Designing a minibinder for transcription elongation factor GreA

The surface of GreA covered by this binder has two neighbouring parts. One is the side of a long helix, where polar and charged residues mix with hydrophobic ones. The other is a mostly hydrophobic patch of strands, loops and short helices. The binder is a helical protein of 78 residues.

Target sequence: MANKTLLTKEGYQKLVFQLNELKDKRDTLVTRIEEVTQTDESGEDGLTTQLKEELELISNKIDVLEEALEGSEIISGAINTNHVNIGCKVKIKLSNIKELEFNIVSELEADPANNKISDQSPLGQALLGKKINDEIMVDAPAGKITYKILAIN

Starting binder: SKEKKLIKLLYDYLSDFDVPEESAEEIKRALESKGSFKEKVKEILALAEKVLKKFYLMRSKRTRERAEELIKFAKENQ

A model of the two together, with the target as the first chain:
Amino acid sequence: MANKTLLTKEGYQKLVFQLNELKDKRDTLVTRIEEVTQTDESGEDGLTTQLKEELELISNKIDVLEEALEGSEIISGAINTNHVNIGCKVKIKLSNIKELEFNIVSELEADPANNKISDQSPLGQALLGKKINDEIMVDAPAGKITYKILAIN
Amino acid sequence: SKEKKLIKLLYDYLSDFDVPEESAEEIKRALESKGSFKEKVKEILALAEKVLKKFYLMRSKRTRERAEELIKFAKENQ
């Protein structure tokens, strides 16, 4: 399935930086694995298994990032704030107690620790298409949580 | 082996982009520790549950499912 990845300008730049770091790590890891396997033909210990799984992880991330960056579309121009879309910053209120603010981004840009939530997450999915003053309900392990949309920027 | 399966499940989980980097490093360090398999499993379980609970609504379904699979394996082997 060939789809364009929607990225913020800042997100695109961060992914390029990450791609270059992953390529360096891959090169180092390939060398390390070659050295270890030349001295231990069994290749069955935990270190060898871990290194090979990490190489596969890094290689797959490189492939995903290269494909996404090649086919990416940068979110540009005036952002429509009539409803929640990818690229928006959304302020919500939790049960009349706490205000939270999130950037809705593609999965590749997701960074929950910095309030960049994926459009594929339960909260992101519930927010997409909603308007100011809409209430949304999401299922969490402890029960249903209700949020109210205060602002879309 | 159980160790190989733990490593596979852990790295499948880490393959997702919405896993916080600091948490990923803590889990990798737990795997690399010198403790017994059961000690590693206990530490990894605690770390994975903490991350899953803290970010549950912000992570994709795929990432949550991989985290839950890792947690299930860890609970069965602690």

All structures and binding changes here are computed predictions, and none has been checked by experiment. In each trial, a script mutates the best design so far, and the result is compared with that design.

1. R59P replaces a binder loop arginine that only grazes the target's Pro112, Ser121 and Pro122. The mutation is predicted to render the binder neither more nor less potent at binding, and it is not kept. Proline still brushes target Ser121 and Pro122, suggesting that the arginine's charge adds little here.

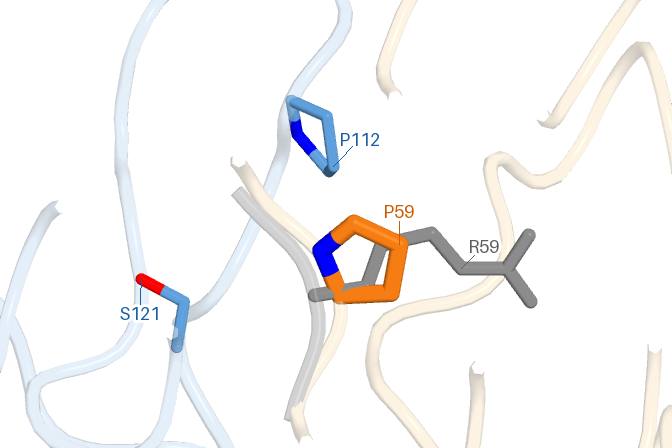
R59P beside target Pro112 and Ser121, with the old side chain in gray, the new one in orange and target residues in blue. Each close-up shows one of several predicted models, with close polar atoms joined by dashes; a bond that most other predictions lack is treated as absent in the text.

2. Y11R, F17I and D18Y come together. Binder Tyr11 hydrogen-bonds to target Gln50 and lies along Glu53, Glu54 and Leu57. Binder Phe17 rests against target Lys61, Val64, Leu65 and Leu108, while binder Asp18 sits near the like-charged target Glu107. With this trio, predicted binding goes down sharply, and all three are dropped. The binder can no longer be placed reliably. Losing two aromatic rings is a plausible cause, though the effects cannot be separated.

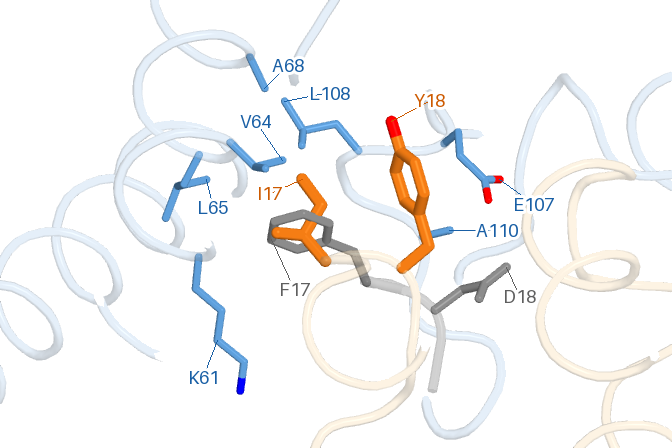
F17I and D18Y, with target residues including Lys61, Val64, Leu65, Glu107 and Leu108.

3. L57W enlarges binder Leu57, which nestles against target Val138, Ala140 and Tyr147 while its backbone hydrogen-bonds to Ser121 and Leu123. For this binder, L57W is predicted to hinder binding, so leucine stays. No trustworthy bound structure emerges, but tryptophan may be too bulky for a spot where the two backbones meet.

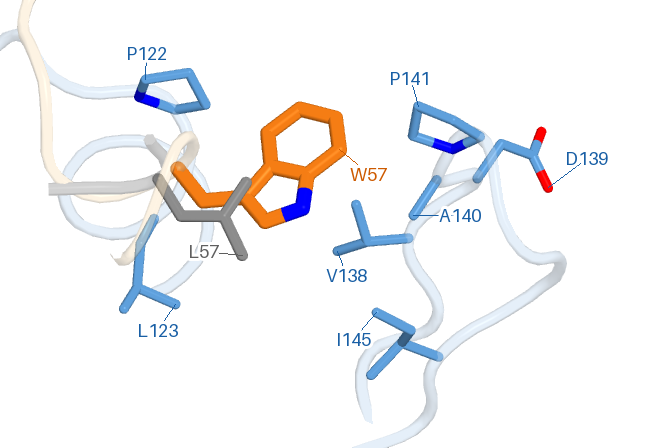
L57W, with target residues including Leu123, Val138, Ala140 and Ile145.

4. K4H, D16A, E32G and M58R are tried as a set. Binder Lys4 brushes target Thr49, Asp16 lies near target Glu107, Glu32 hydrogen-bonds to target Gln50, and Met58 sits against target Phe102, Pro112 and Ile117. Swapped into the best design so far, the set severely impairs predicted binding and is discarded. The binder's placement becomes uncertain. One possible reason is the cost of burying a charged arginine in a hydrophobic patch.

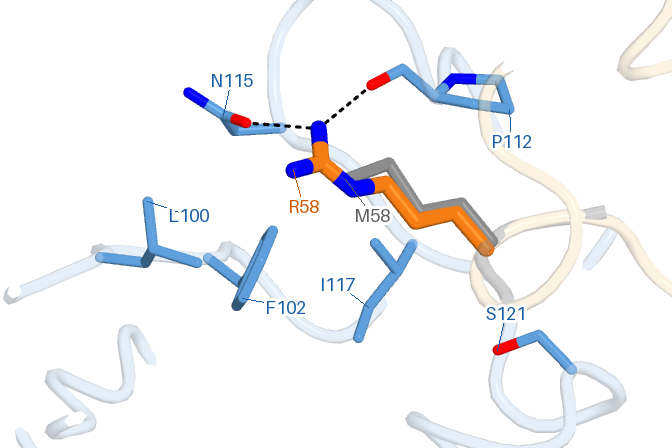
M58R, with target residues including Phe102, Pro112 and Ile117.

5. L57I puts an isomer in place of the binder leucine that contacts target Val138, Ala140 and Tyr147. It leaves the binder's predicted potency about the same and is not adopted. Isoleucine keeps those contacts and the backbone bond to target Leu123. It also leans on Leu123 but loses the bond to Ser121. The site seems to accept either shape at this size.

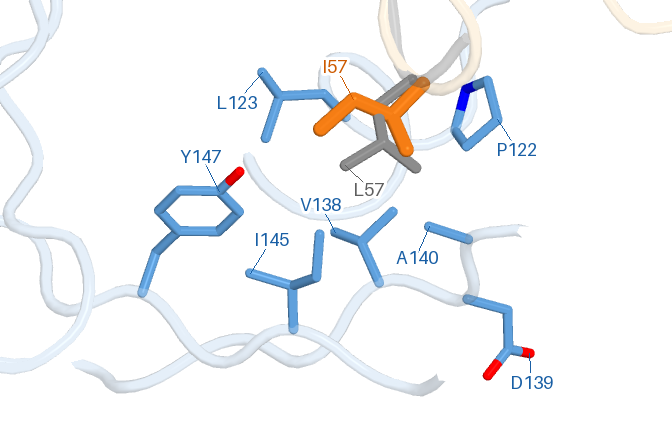
L57I, with target residues including Leu123, Val138, Ala140 and Tyr147.

6. E3M changes a glutamate in the binder's first helix that only just reaches target Gly46. Predicted binding goes up, and E3M is carried forward. Methionine makes the same faint contact, while binder Ser60 loses its hydrogen bond to target Glu107. The contacts do not explain the gain.

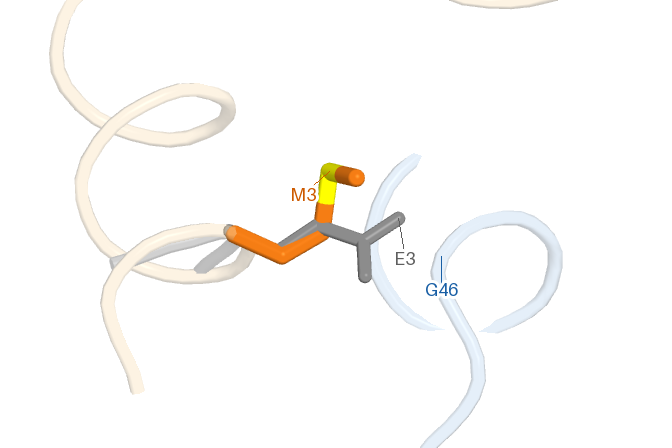
E3M beside target Gly46.

7. L14M alters a first-helix binder leucine whose backbone hydrogen-bonds to target Lys61. In this design, L14M hinders modelled binding, and it is set aside. Methionine only skims target Leu57 and Lys61, and the hydrogen bond disappears. That loss may outweigh a new contact between binder Ser15 and target Leu57.

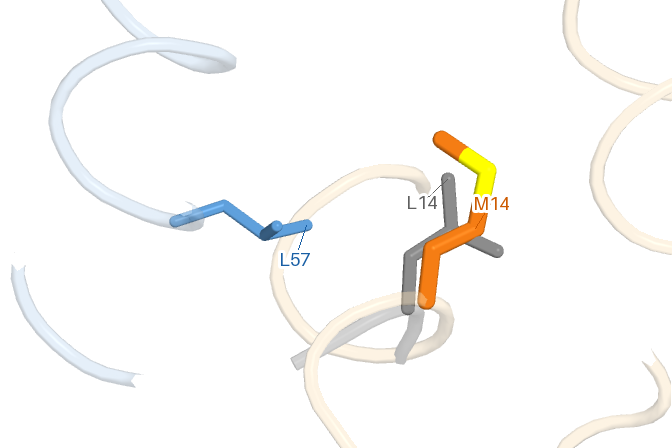
L14M beside target Leu57.

8. S15F puts a large ring where a binder serine lightly touches target Leu57 and Lys61. Added to the best design so far, it impairs predicted binding and is not kept. Phenylalanine lies against target Leu57, Ile58 and Lys61, with a backbone bond to Lys61, and binder residues 57 to 59 gain contacts too. However, binder Ile7 loses its packing against target Gly46 and Thr49, as does binder Tyr11 against target Gln50. The ring may lever the first helix out of position.

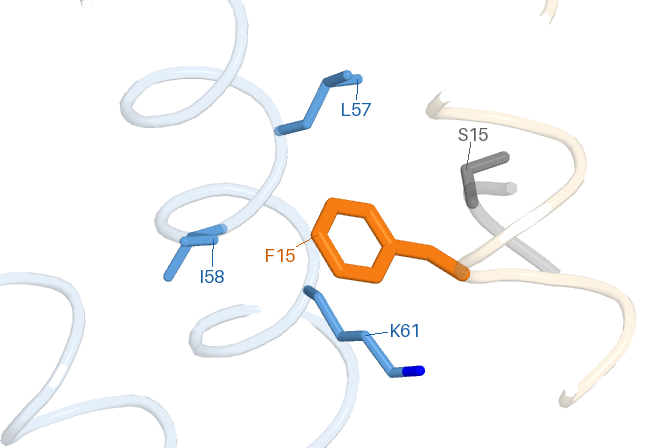
S15F with target Leu57, Ile58 and Lys61.

9. Y11K, S15F and F17I all face the long target helix. Binder Tyr11 reaches from target Gln50 to Leu57, Ser15 grazes target Leu57 and Lys61, and Phe17 covers the patch around target Val64 and Leu65. The combination is predicted to render the binder far less potent and is rejected. Its contacts cannot be modelled with confidence. As in trial 2, both aromatic residues are gone, which may be the shared problem.

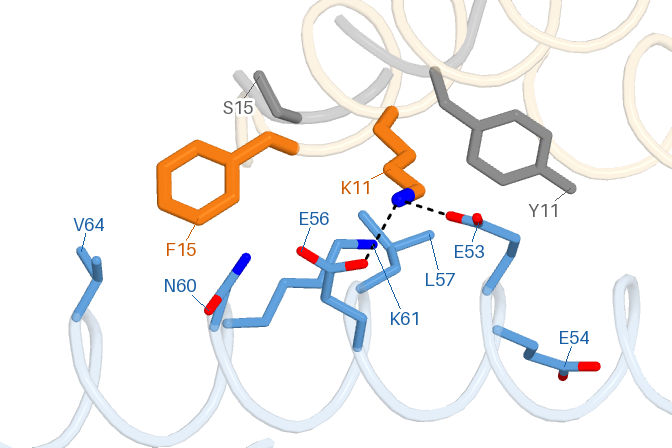
Y11K and S15F, with target residues including Glu53, Glu54, Leu57 and Lys61.

10. E25W changes a glutamate in the binder's second helix that has no lasting contact with the target. Computed binding goes down, so glutamate stays. Tryptophan finds no stable partner either, although binder Ser15 now meets target Leu57. The contacts offer no clear reason for the decline.

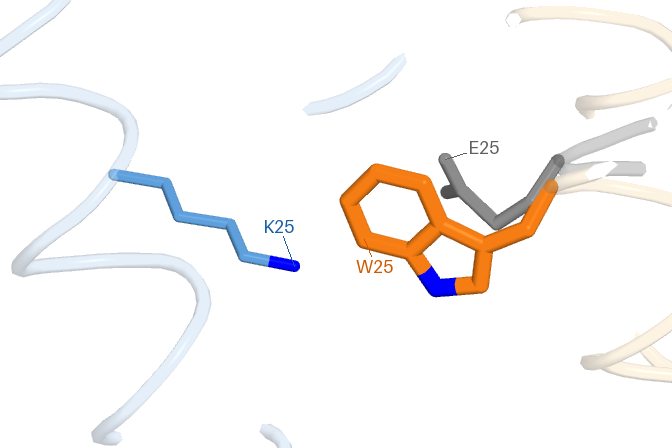
E25W with target Lys25.

11. L31I, E32K and M58I involve both parts of the site. Binder Leu31 and Glu32 press against target Gln50, the glutamate also hydrogen-bonding to it, while binder Met58 contacts target Phe102, Pro112 and Ile117. For this binder, the set is expected to hinder binding greatly, and it is dropped. There is no dependable model of the complex. Disturbing the Gln50 contacts could contribute, as could placing beta-branched isoleucines in helices.

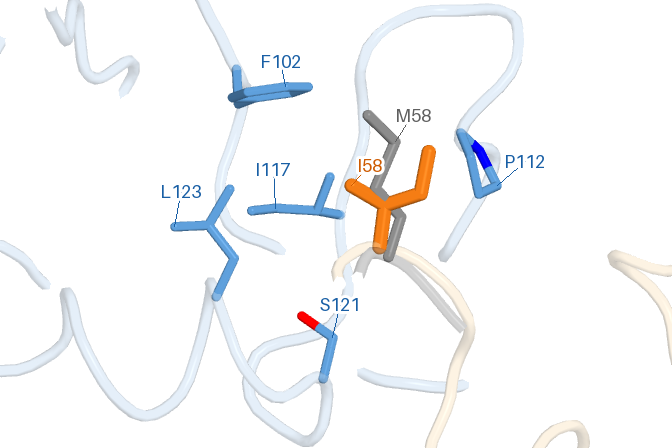
M58I, with target residues including Phe102, Pro112, Ile117 and Leu123.

12. R59I returns to the binder loop arginine that skims target Pro112, Ser121 and Pro122. Swapped into the best design so far, it boosts predicted binding and joins E3M. Isoleucine touches the same residues just as lightly, so the contacts leave the gain unexplained. Removing the charge is probably not the whole answer, since proline did that without benefit.

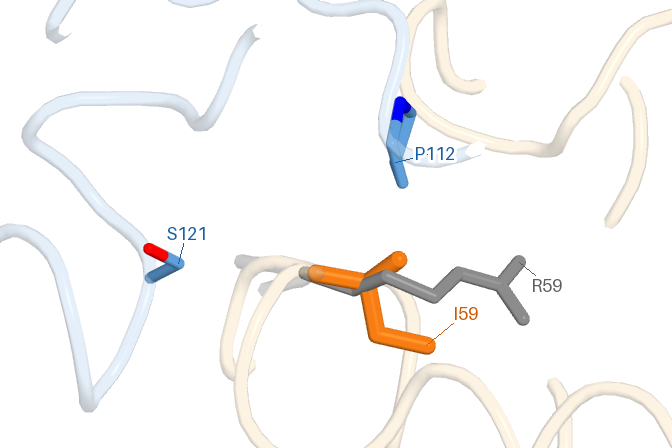
R59I beside target Pro112 and Ser121.

13. D16N, M58Y and K61E arrive together. Binder Asp16 is close to the negative charge of target Glu107, Met58 rests on target Phe102, Pro112 and Ile117, and the binder's own Lys61 has no regular partner on the target. The mutations are predicted to render the binder more potent, and all are kept. Tyr58 retains methionine's contacts and adds target Leu123. Asn16 brushes target Lys61 and Glu107, Glu61 brushes target Gln120, and binder Leu57 gains a backbone bond to target Ser121. Less charge repulsion and fuller hydrophobic packing may both help, but neither is tested alone.

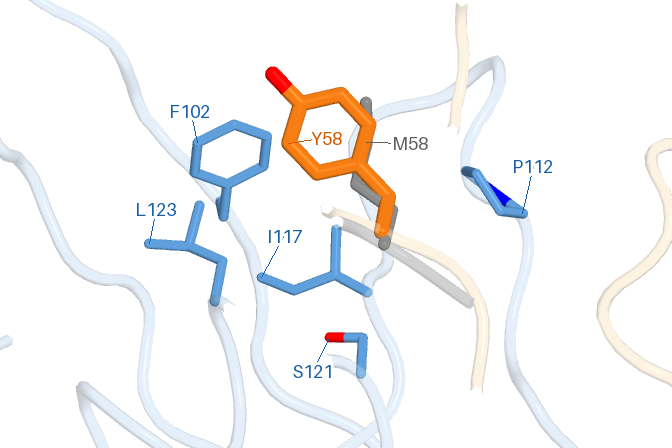
M58Y, with target residues including Phe102, Pro112, Ile117 and Leu123.

14. L14M, F17W, R62K and A67L are combined. Binder Leu14 bonds through its backbone to target Lys61, and Phe17 contacts target Lys61, Val64, Leu65 and Leu108. Binder Arg62 and Ala67 make no persistent target contact in this design. Predicted binding goes up, and all four are carried forward. Trp17 keeps the old ring's contacts and extends to target Glu107, Met14 holds the backbone bond this time, and Lys62 and Leu67 stay off the interface. Binder Leu57 loses its bond to target Ser121, and Tyr58 its packing against target Pro112. The larger ring is a plausible but unproven contributor. L14M was unfavorable alone, so it may be offset here or behave differently in this setting.

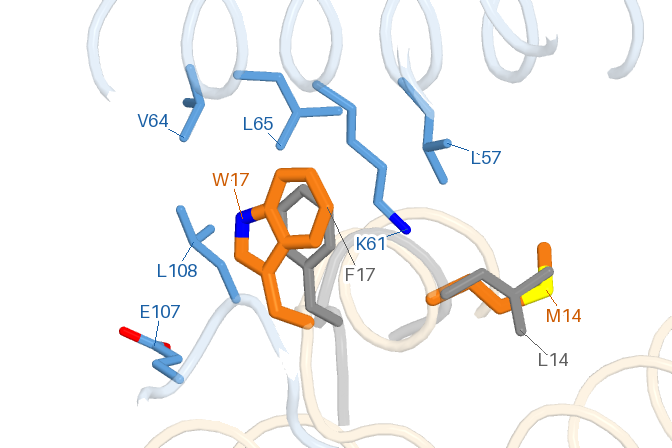
F17W and L14M with target Leu57, Lys61, Val64, Leu65, Glu107 and Leu108.

15. W17L, F55V and I59Q change the binder tryptophan lying over target Val64, Leu65 and their neighbours, the phenylalanine against target Pro112 and Ala113, and the isoleucine grazing target Pro112, Ser121 and Pro122. Introduced into the best design so far, they strongly impair computed binding and are discarded. How the binder would sit is unclear. Shrinking two aromatic side chains probably leaves hydrophobic surface poorly covered.

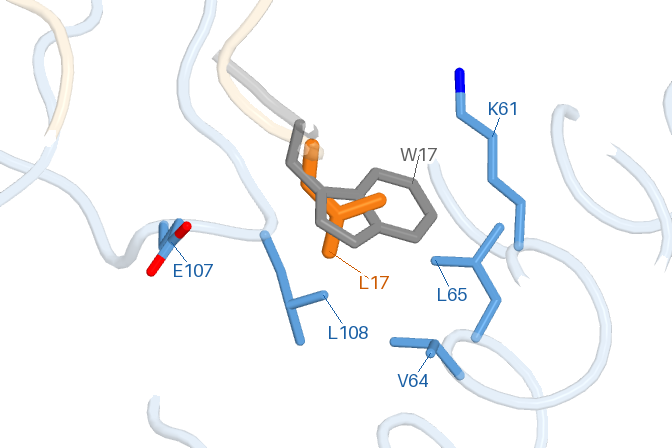
W17L with target Lys61, Val64, Leu65, Glu107 and Leu108.

16. W17D changes only the binder tryptophan that contacts target Lys61, Val64, Leu65, Glu107 and Leu108. For this binder, W17D is predicted to hinder binding, so tryptophan stays. Aspartate makes only glancing contact with target Glu107, Leu108 and Ala110, and binder Met14 loses its backbone bond to target Lys61. A short, negative side chain seems a poor match for a hydrophobic patch bordered by glutamate.

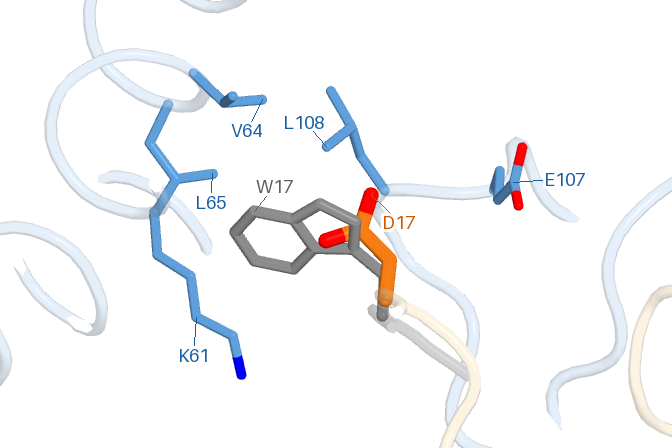
W17D with target Lys61, Val64, Leu65, Glu107 and Leu108.

The best design overall comes from trial 14 and carries E3M, L14M, D16N, F17W, M58Y, R59I, K61E, R62K and A67L. It is predicted to bind far better than the starting binder, and its interface is modelled with confidence.

Final binder: SKMKKLIKLLYDYMSNWDVPEESAEEIKRALESKGSFKEKVKEILALAEKVLKKFYLYISEKTRERLEELIKFAKENQ

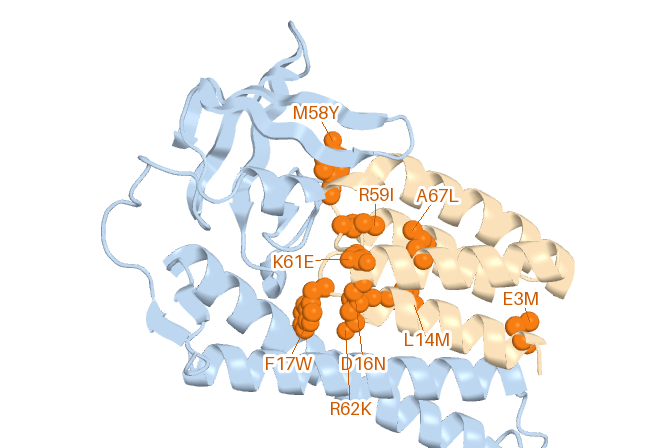
The final complex, with the target in pale blue, the binder in pale orange and side chains that differ from the start as orange spheres.

Along the target's long helix, the predictions favor keeping binder Ile7, Tyr11, Leu31 and Glu32 around target Gln50, with the tyrosine and glutamate supplying hydrogen bonds. Binder Lys28 adds a salt bridge to target Glu54. At binder position 17, they favor a large aromatic side chain over target Val64, Leu65 and Leu108.

On the neighbouring patch, they favor a medium-sized aliphatic residue at binder position 57, with its backbone bonded to target Leu123, and tyrosine or methionine at 58 against target Phe102 and Ile117. The rings of binder Phe55 and Tyr56 cover target Pro112 and Pro141, respectively. At the margins, binder Met3 and Ile59 each improve predicted binding without an evident structural reason.

The predictions argue against extra bulk at binder positions 15 and 57, tryptophan at 25 and aspartate at 17. They also caution against charge at 58, acidic residues near target Glu107 and removing the rings at binder positions 11 and 55, though those lessons rest mainly on combined mutations and are less certain.